# Side-chain replacements in a nanobody against the ribonuclease P protein

The target was the ribonuclease P protein component from Eubacteriales: MRSVPLKYNYEFSRVYKRGKFSTGRYLTVHCFRRPAGLKHNLTPIPADITRVGFCVNKKQLGAVGRNRARRLMRESYRLIEDGIPFGIDLIFTLRNLEEIPTFDEISKDMVSNLTRLGLLKNEV

The starting nanobody (VHH) was: QLQLVESGGGLVQAGGSMRLSCAASRNIADFTYGWHRQAPGKQRELVAKISYVPTFYADSVKGRFTISRDNTKNTVYLQMNSLKVEDTAVYYCAAFVLREAEIYWGQGTQVTVSS

Predicted starting complex, target first:
């Protein structure tokens, strides 16, 4: 994968607080374009990577359900990730739904949200 | 619209080889192709991906499967070697067309690996 995981709570908080977002039918997507020289523990974060997180609310699903939903979002993301610019921190959050969406539903919603954020450069 | 048609599936014995083909209905430049699979009772998973970046393979198939493309035939291939019973699934071809911001899927082809 070209993308690496976001890992630390403060990194998620930064994306939520300083980034932009789009809310679709099934997903909310937050993005933050990292400024040059941004560091983690005094080490510069490489400018030519994209970092990604997949989040599911504990109230929505139990532990097994949350893991299954995260995997669904991750697998949907893997097909499209090469169309996303470098230097972005992304968070995909499953909206509070009664049932987990299908692979097709998540994939389409993911592409739609990313397009609205200008991250797939669909300027037809 | 883009149509994707998979072929080459069927029954094969464990340890055998099989090649899947995915024919696209038109020339597709600057796209990502993926082979996905879905075993009974499991979620669909990306098995292999080809674009203009290094190829991706799922850990479960690394060293055994090879994705390739022939742009003159608008066709993507999945060469599957050293097949295991666990590879039994419906295999789907997918294309992500960046310029259109669209994902297209084939109808799938069954691969059954017998012991």

Numbering is sequential along each chain and follows no antibody scheme. All structures and binding outcomes were computed, not measured.

The site centred on a helical, hydrophobic patch of the target around L79, I80 and V111, flanked by charged R78, E81 and D82. The nanobody's CDR3 covered the patch, its CDR2 met the charged edge, and its framework reached target R68, R71, E75 and F103. Each candidate was compared with the template, meaning the best design up to that point.

## 1. V53→E/F56→G

In CDR2, V53 rested against target R2, and F56 against target R78. Applied to the template, V53→E/F56→G strongly disfavored predicted binding. No reliable pose emerged, and the loss could not be assigned to either replacement alone.

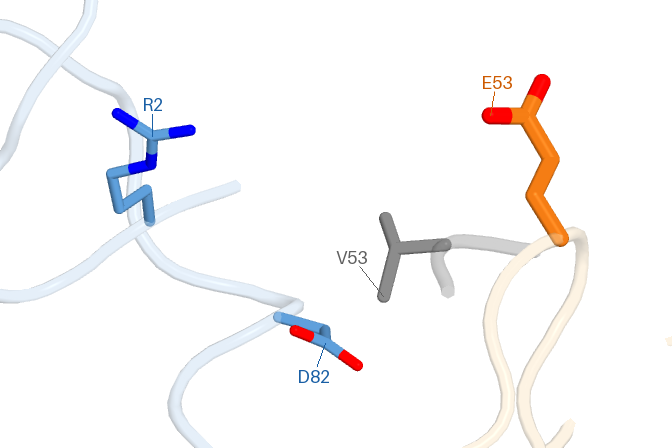
V53→E near target R2 and D82, with the old side chain gray, the new one orange and target residues blue. Here and below, any dashes link polar atoms that lie close in one sampled model; the text goes by what most predictions agree on, which may be fewer bonds.

## 2. F96→R

F96 of CDR3 sat among target L79, I80, V111 and L120. Judged against the template, F96→R conferred greatly diminished predicted binding. The complex could not be placed with confidence, probably because burying a charge among aliphatic side chains is costly.

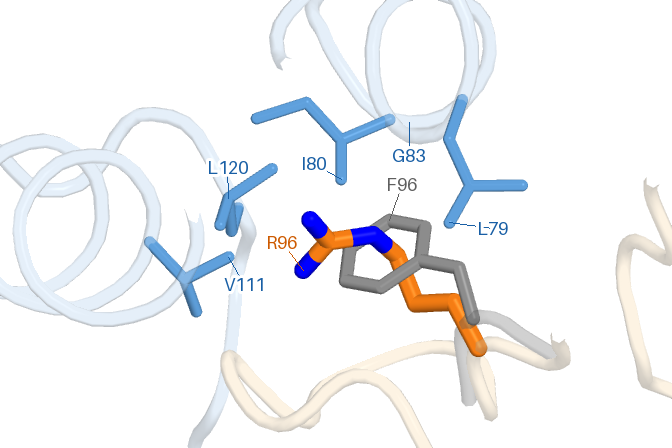
F96→R laid onto the template's pose, with target L79, I80, V111 and L120.

## 3. L98→W

L98, also in CDR3, lay against target G83 and L120. The effect of L98→W on modelled binding was strongly negative. There was no dependable pose to inspect, but the indole may have been too large for a spot so near the target's backbone.

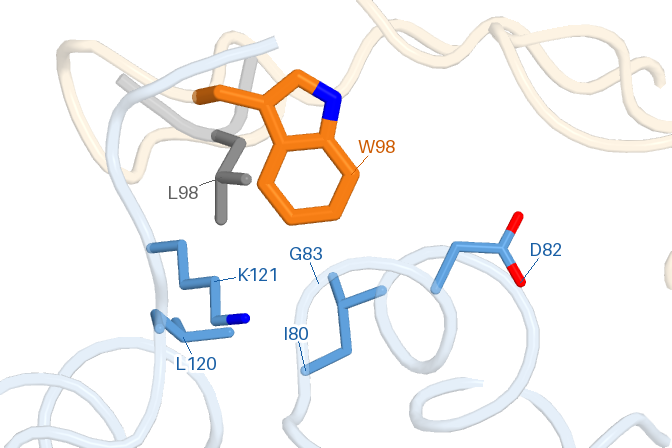
L98→W with target I80, D82, G83, L120 and K121.

## 4. A101→V

A101 of CDR3 only grazed target V111, T115 and N122. Following A101→V, the nanobody was expected to bind far less tightly, and its placement became uncertain. Such light contacts did not explain the loss, although valine's branching next to the backbone may have disturbed the loop.

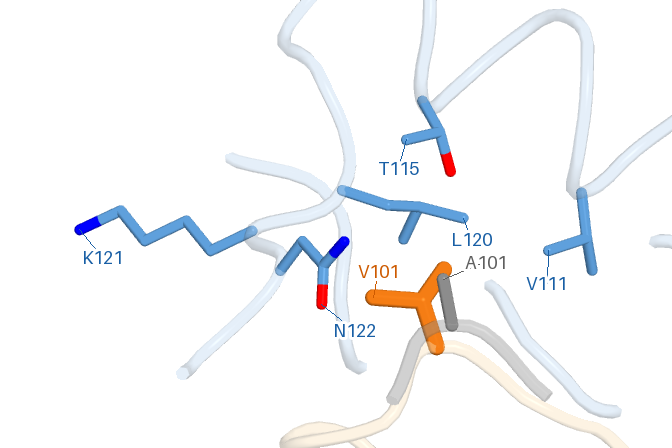
A101→V with target V111, T115, L120 and N122.

## 5. F96→Y

This replacement added a hydroxyl to the CDR3 ring that touched target L79, I80, V111 and L120. As a result, computed affinity decreased sharply. No convincing complex formed, perhaps because the hydroxyl lacked room or a hydrogen-bond partner.

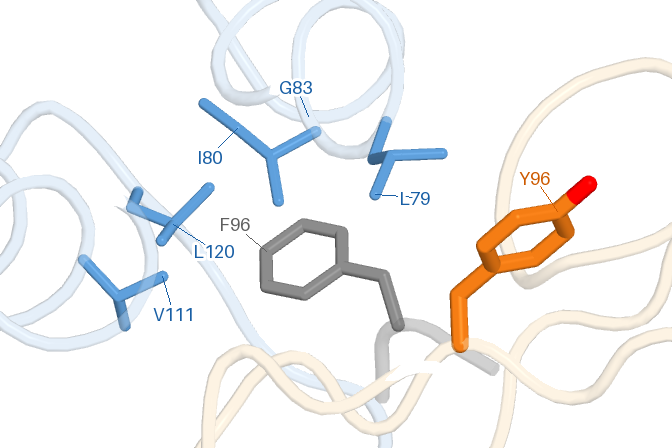
F96→Y among target L79, I80, V111 and L120.

## 6. Y33→D/R99→L

Y33 in CDR1 brushed target L79, while R99 in CDR3 brushed target N122 and V124. Together, Y33→D/R99→L heavily disfavored binding in the model and left the pose unresolved. A carboxylate near the hydrophobic patch was a plausible cause, but neither replacement was tested alone.

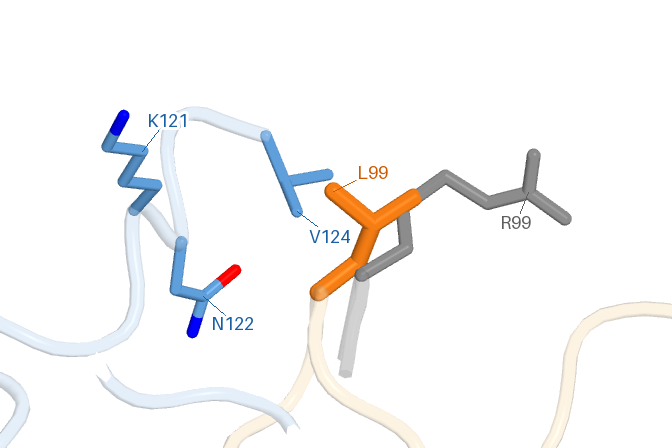
R99→L laid onto the template's pose, with target K121, N122 and V124.

## 7. T32→L

T32 of CDR1 made only glancing contact with target L79 and D82. Against the template, T32→L conferred much weaker predicted binding. With no trustworthy pose, either the added bulk or the missing hydroxyl could have been responsible.

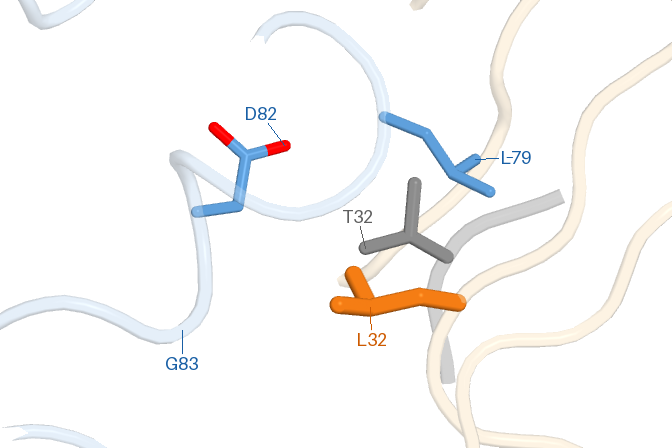
T32→L with target L79, D82 and G83.

## 8. K49→E

K49 in CDR2 formed salt bridges with target E81 and D82 and hydrogen-bonded to the backbone of target R78. The computed effect of K49→E on binding was severely negative. The nanobody found no well-defined position, presumably because the charge reversal turned attraction into repulsion.

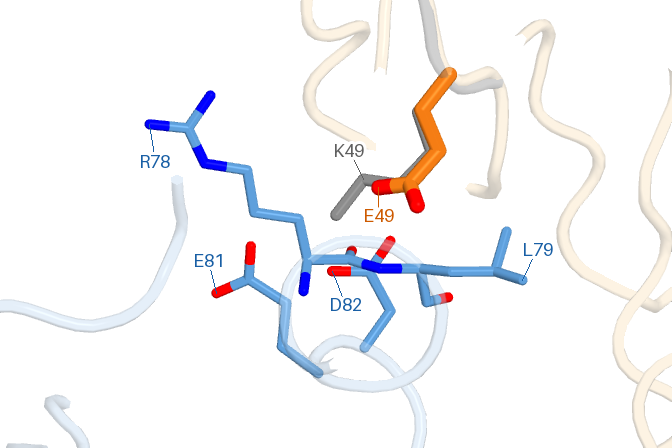
K49→E laid onto the template's pose, with target R78, E81 and D82.

## 9. F96→W

Here a larger aromatic replaced the CDR3 phenylalanine lying against target L79, I80, V111 and L120. Following F96→W, the nanobody was predicted to bind much less tightly, with no reliable pose. Since arginine and tyrosine also fared badly, the patch seemed to need a fully nonpolar side chain no larger than phenylalanine.

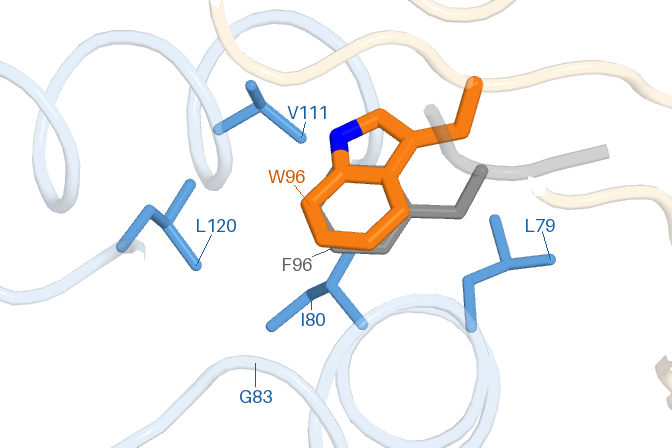
F96→W among target L79, I80, V111 and L120.

## 10. T32→V

Valine kept the shape of CDR1 T32, at the fringe of target L79 and D82, while exchanging its hydroxyl for a methyl. As a result, predicted affinity fell steeply and the pose became uncertain. Taken with T32→L, this pointed to the hydroxyl more than to size, though the contacts did not reveal its role.

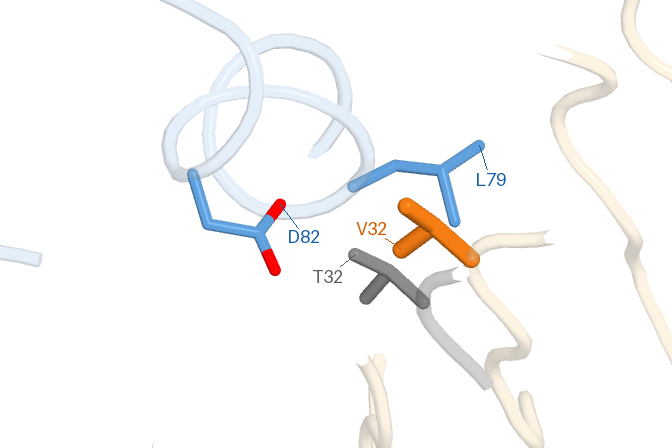
T32→V with target L79 and D82.

## 11. V53→R

The template was still the starting design, with V53 of CDR2 touching target R2. Applied to it, V53→R favored predicted binding, and this candidate became the template.

R53 lay against target R2, D82 and F86, and framework E45 gained a salt bridge to target R71. The longer reach and the nearby acidic D82 apparently outweighed the like charge of R2.

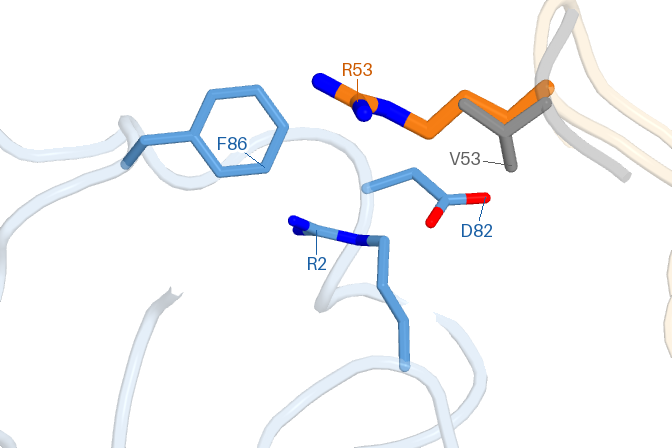
V53→R with target R2, D82 and F86.

## 12. K49→D

In the new template, K49 of CDR2 still engaged target E81, D82 and the R78 backbone, and also touched L79. Judged against it, K49→D conferred greatly diminished modelled binding and was not kept.

D49 formed a salt bridge with target R78, and binder T32, L46 and R53 gained contacts with target D82, E75 and R78, respectively. However, framework H36 and R44 lost their packing against target L79 and F103, and Q43 lost its hydrogen bond to the target R68 backbone. As with glutamate, repulsion from the acidic pair was the likely trouble, here apparently shifting the interface.

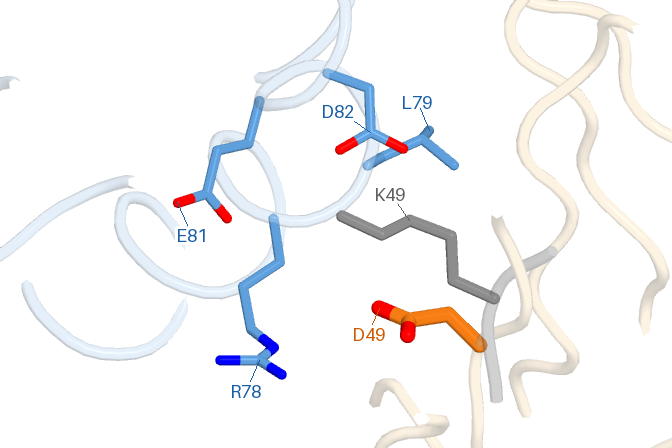
K49→D with target R78, L79, E81 and D82.

## 13. A101→R

A101 of CDR3 now just skimmed target V111 and T115. The effect of A101→R on predicted binding was positive, and it joined R53 in the template.

R101 leaned on target T115 and hydrogen-bonded to the backbone of target L120. Unlike valine, arginine is slender near its own backbone and reaches far, which may explain their opposite outcomes, although the templates differed.

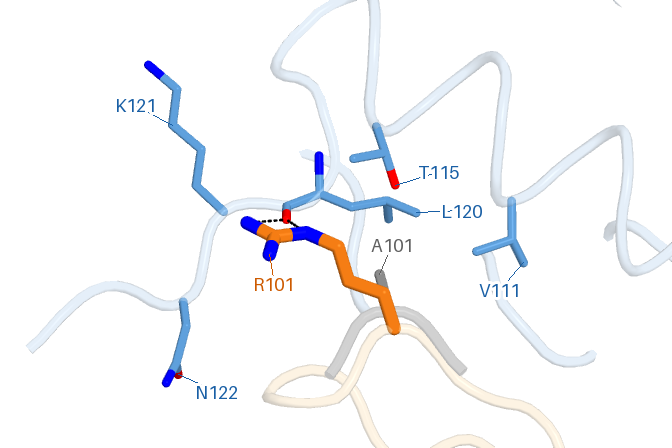
A101→R with target V111, T115, L120 and N122.

## 14. Y52→S

Y52 of CDR2 hydrogen-bonded to the backbone of target D82. Following Y52→S, the nanobody was expected to bind about as tightly as the template, which stayed unchanged. S52 made no persistent target contact, and binder R53 no longer packed against target R2, suggesting that neither lost interaction contributed much.

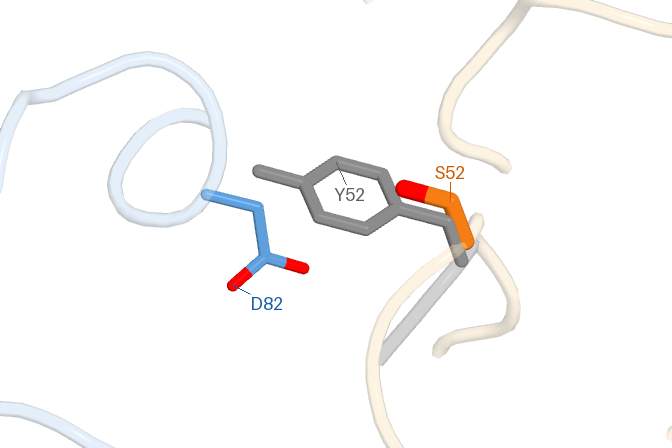
Y52→S with target D82.

## 15. F56→D

F56 of CDR2 rested on target R78. As a result of F56→D, computed affinity increased, and the replacement was carried forward.

D56 hydrogen-bonded to the backbone of target M1. Binder L46 gained a backbone hydrogen bond to target R78, while binder S51 and A94 settled against target D82 and L79, respectively. These gains seemed to offset both the lost ring and the like charge of nearby target E81.

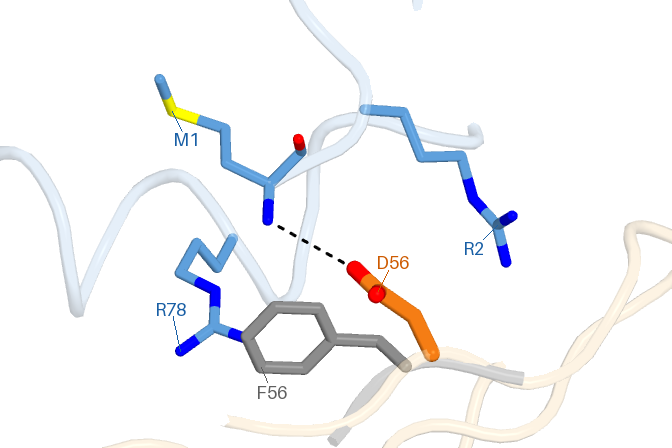
F56→D with target M1, R2 and R78.

## 16. F31→A/Y33→V

In CDR1, F31 had no lasting target contact, and Y33 scarcely reached target L79. Applied to the template, F31→A/Y33→V favored modelled binding, and both replacements were kept.

Neither new residue touched the target consistently, and binder A94 lost its contact with target L79. The contacts therefore did not explain the gain, nor could either replacement be credited separately.

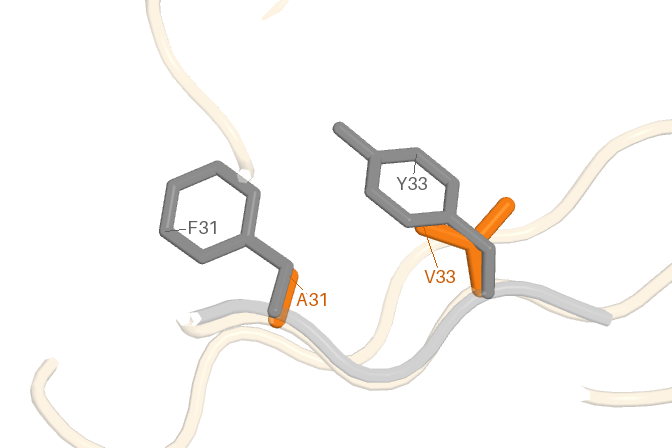
F31→A/Y33→V, with no target residue close enough to be drawn.

## 17. I103→D

I103 of CDR3 nestled against target L79, I80, S107 and V111. Compared with the template, I103→D conferred far weaker predicted binding and was not kept. No credible pose remained, probably because a carboxylate would have to shed water against a mostly nonpolar surface.

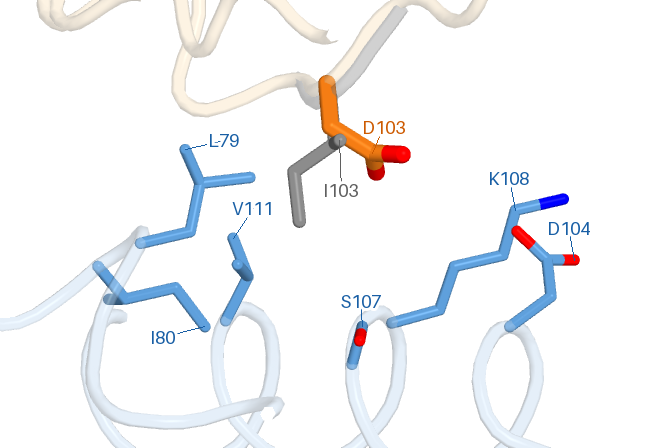
I103→D laid onto the template's pose, with target L79, I80, S107 and V111.

## The best design and what the target favored

Candidate 16 ranked best overall, far above the start in predicted binding, and its interface was modelled with confidence. It carried F31→A/Y33→V/V53→R/F56→D/A101→R.

Its sequence was: QLQLVESGGGLVQAGGSMRLSCAASRNIADATVGWHRQAPGKQRELVAKISYRPTDYADSVKGRFTISRDNTKNTVYLQMNSLKVEDTAVYYCAAFVLREREIYWGQGTQVTVSS

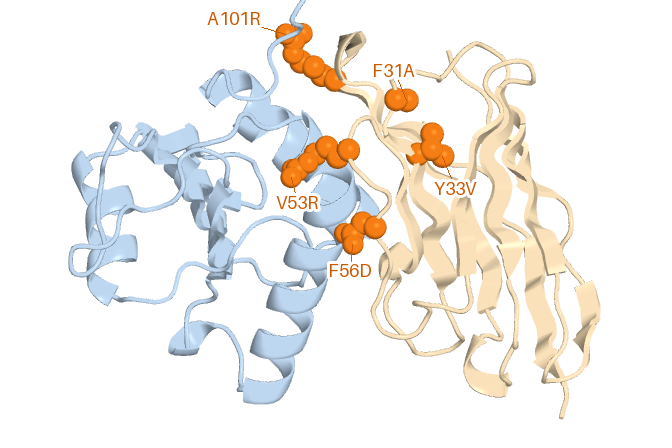
The whole final complex, with the target pale blue, the binder pale orange and side chains that differ from the start as orange spheres.

The predictions favored a closely fitted hydrophobic CDR3, with F96, L98 and I103 covering the target patch formed by L79, I80, V111 and L120. Beside it, they favored positive charge at binder 49 and 53, facing the acidic edge at target E81 and D82. At the rim, they preferred R101 and D56, whose polar side chains reached the target's backbone. Framework H36, Q43, R44, L46 and W105 completed the modelled interface but were never varied. In CDR1, the predictions favored threonine at 32 and, as a pair, smaller residues at 31 and 33.

They argued against added bulk or polarity at binder 96, tryptophan at 98, valine at 101, leucine or valine at 32, and an acidic side chain at 49 or 103.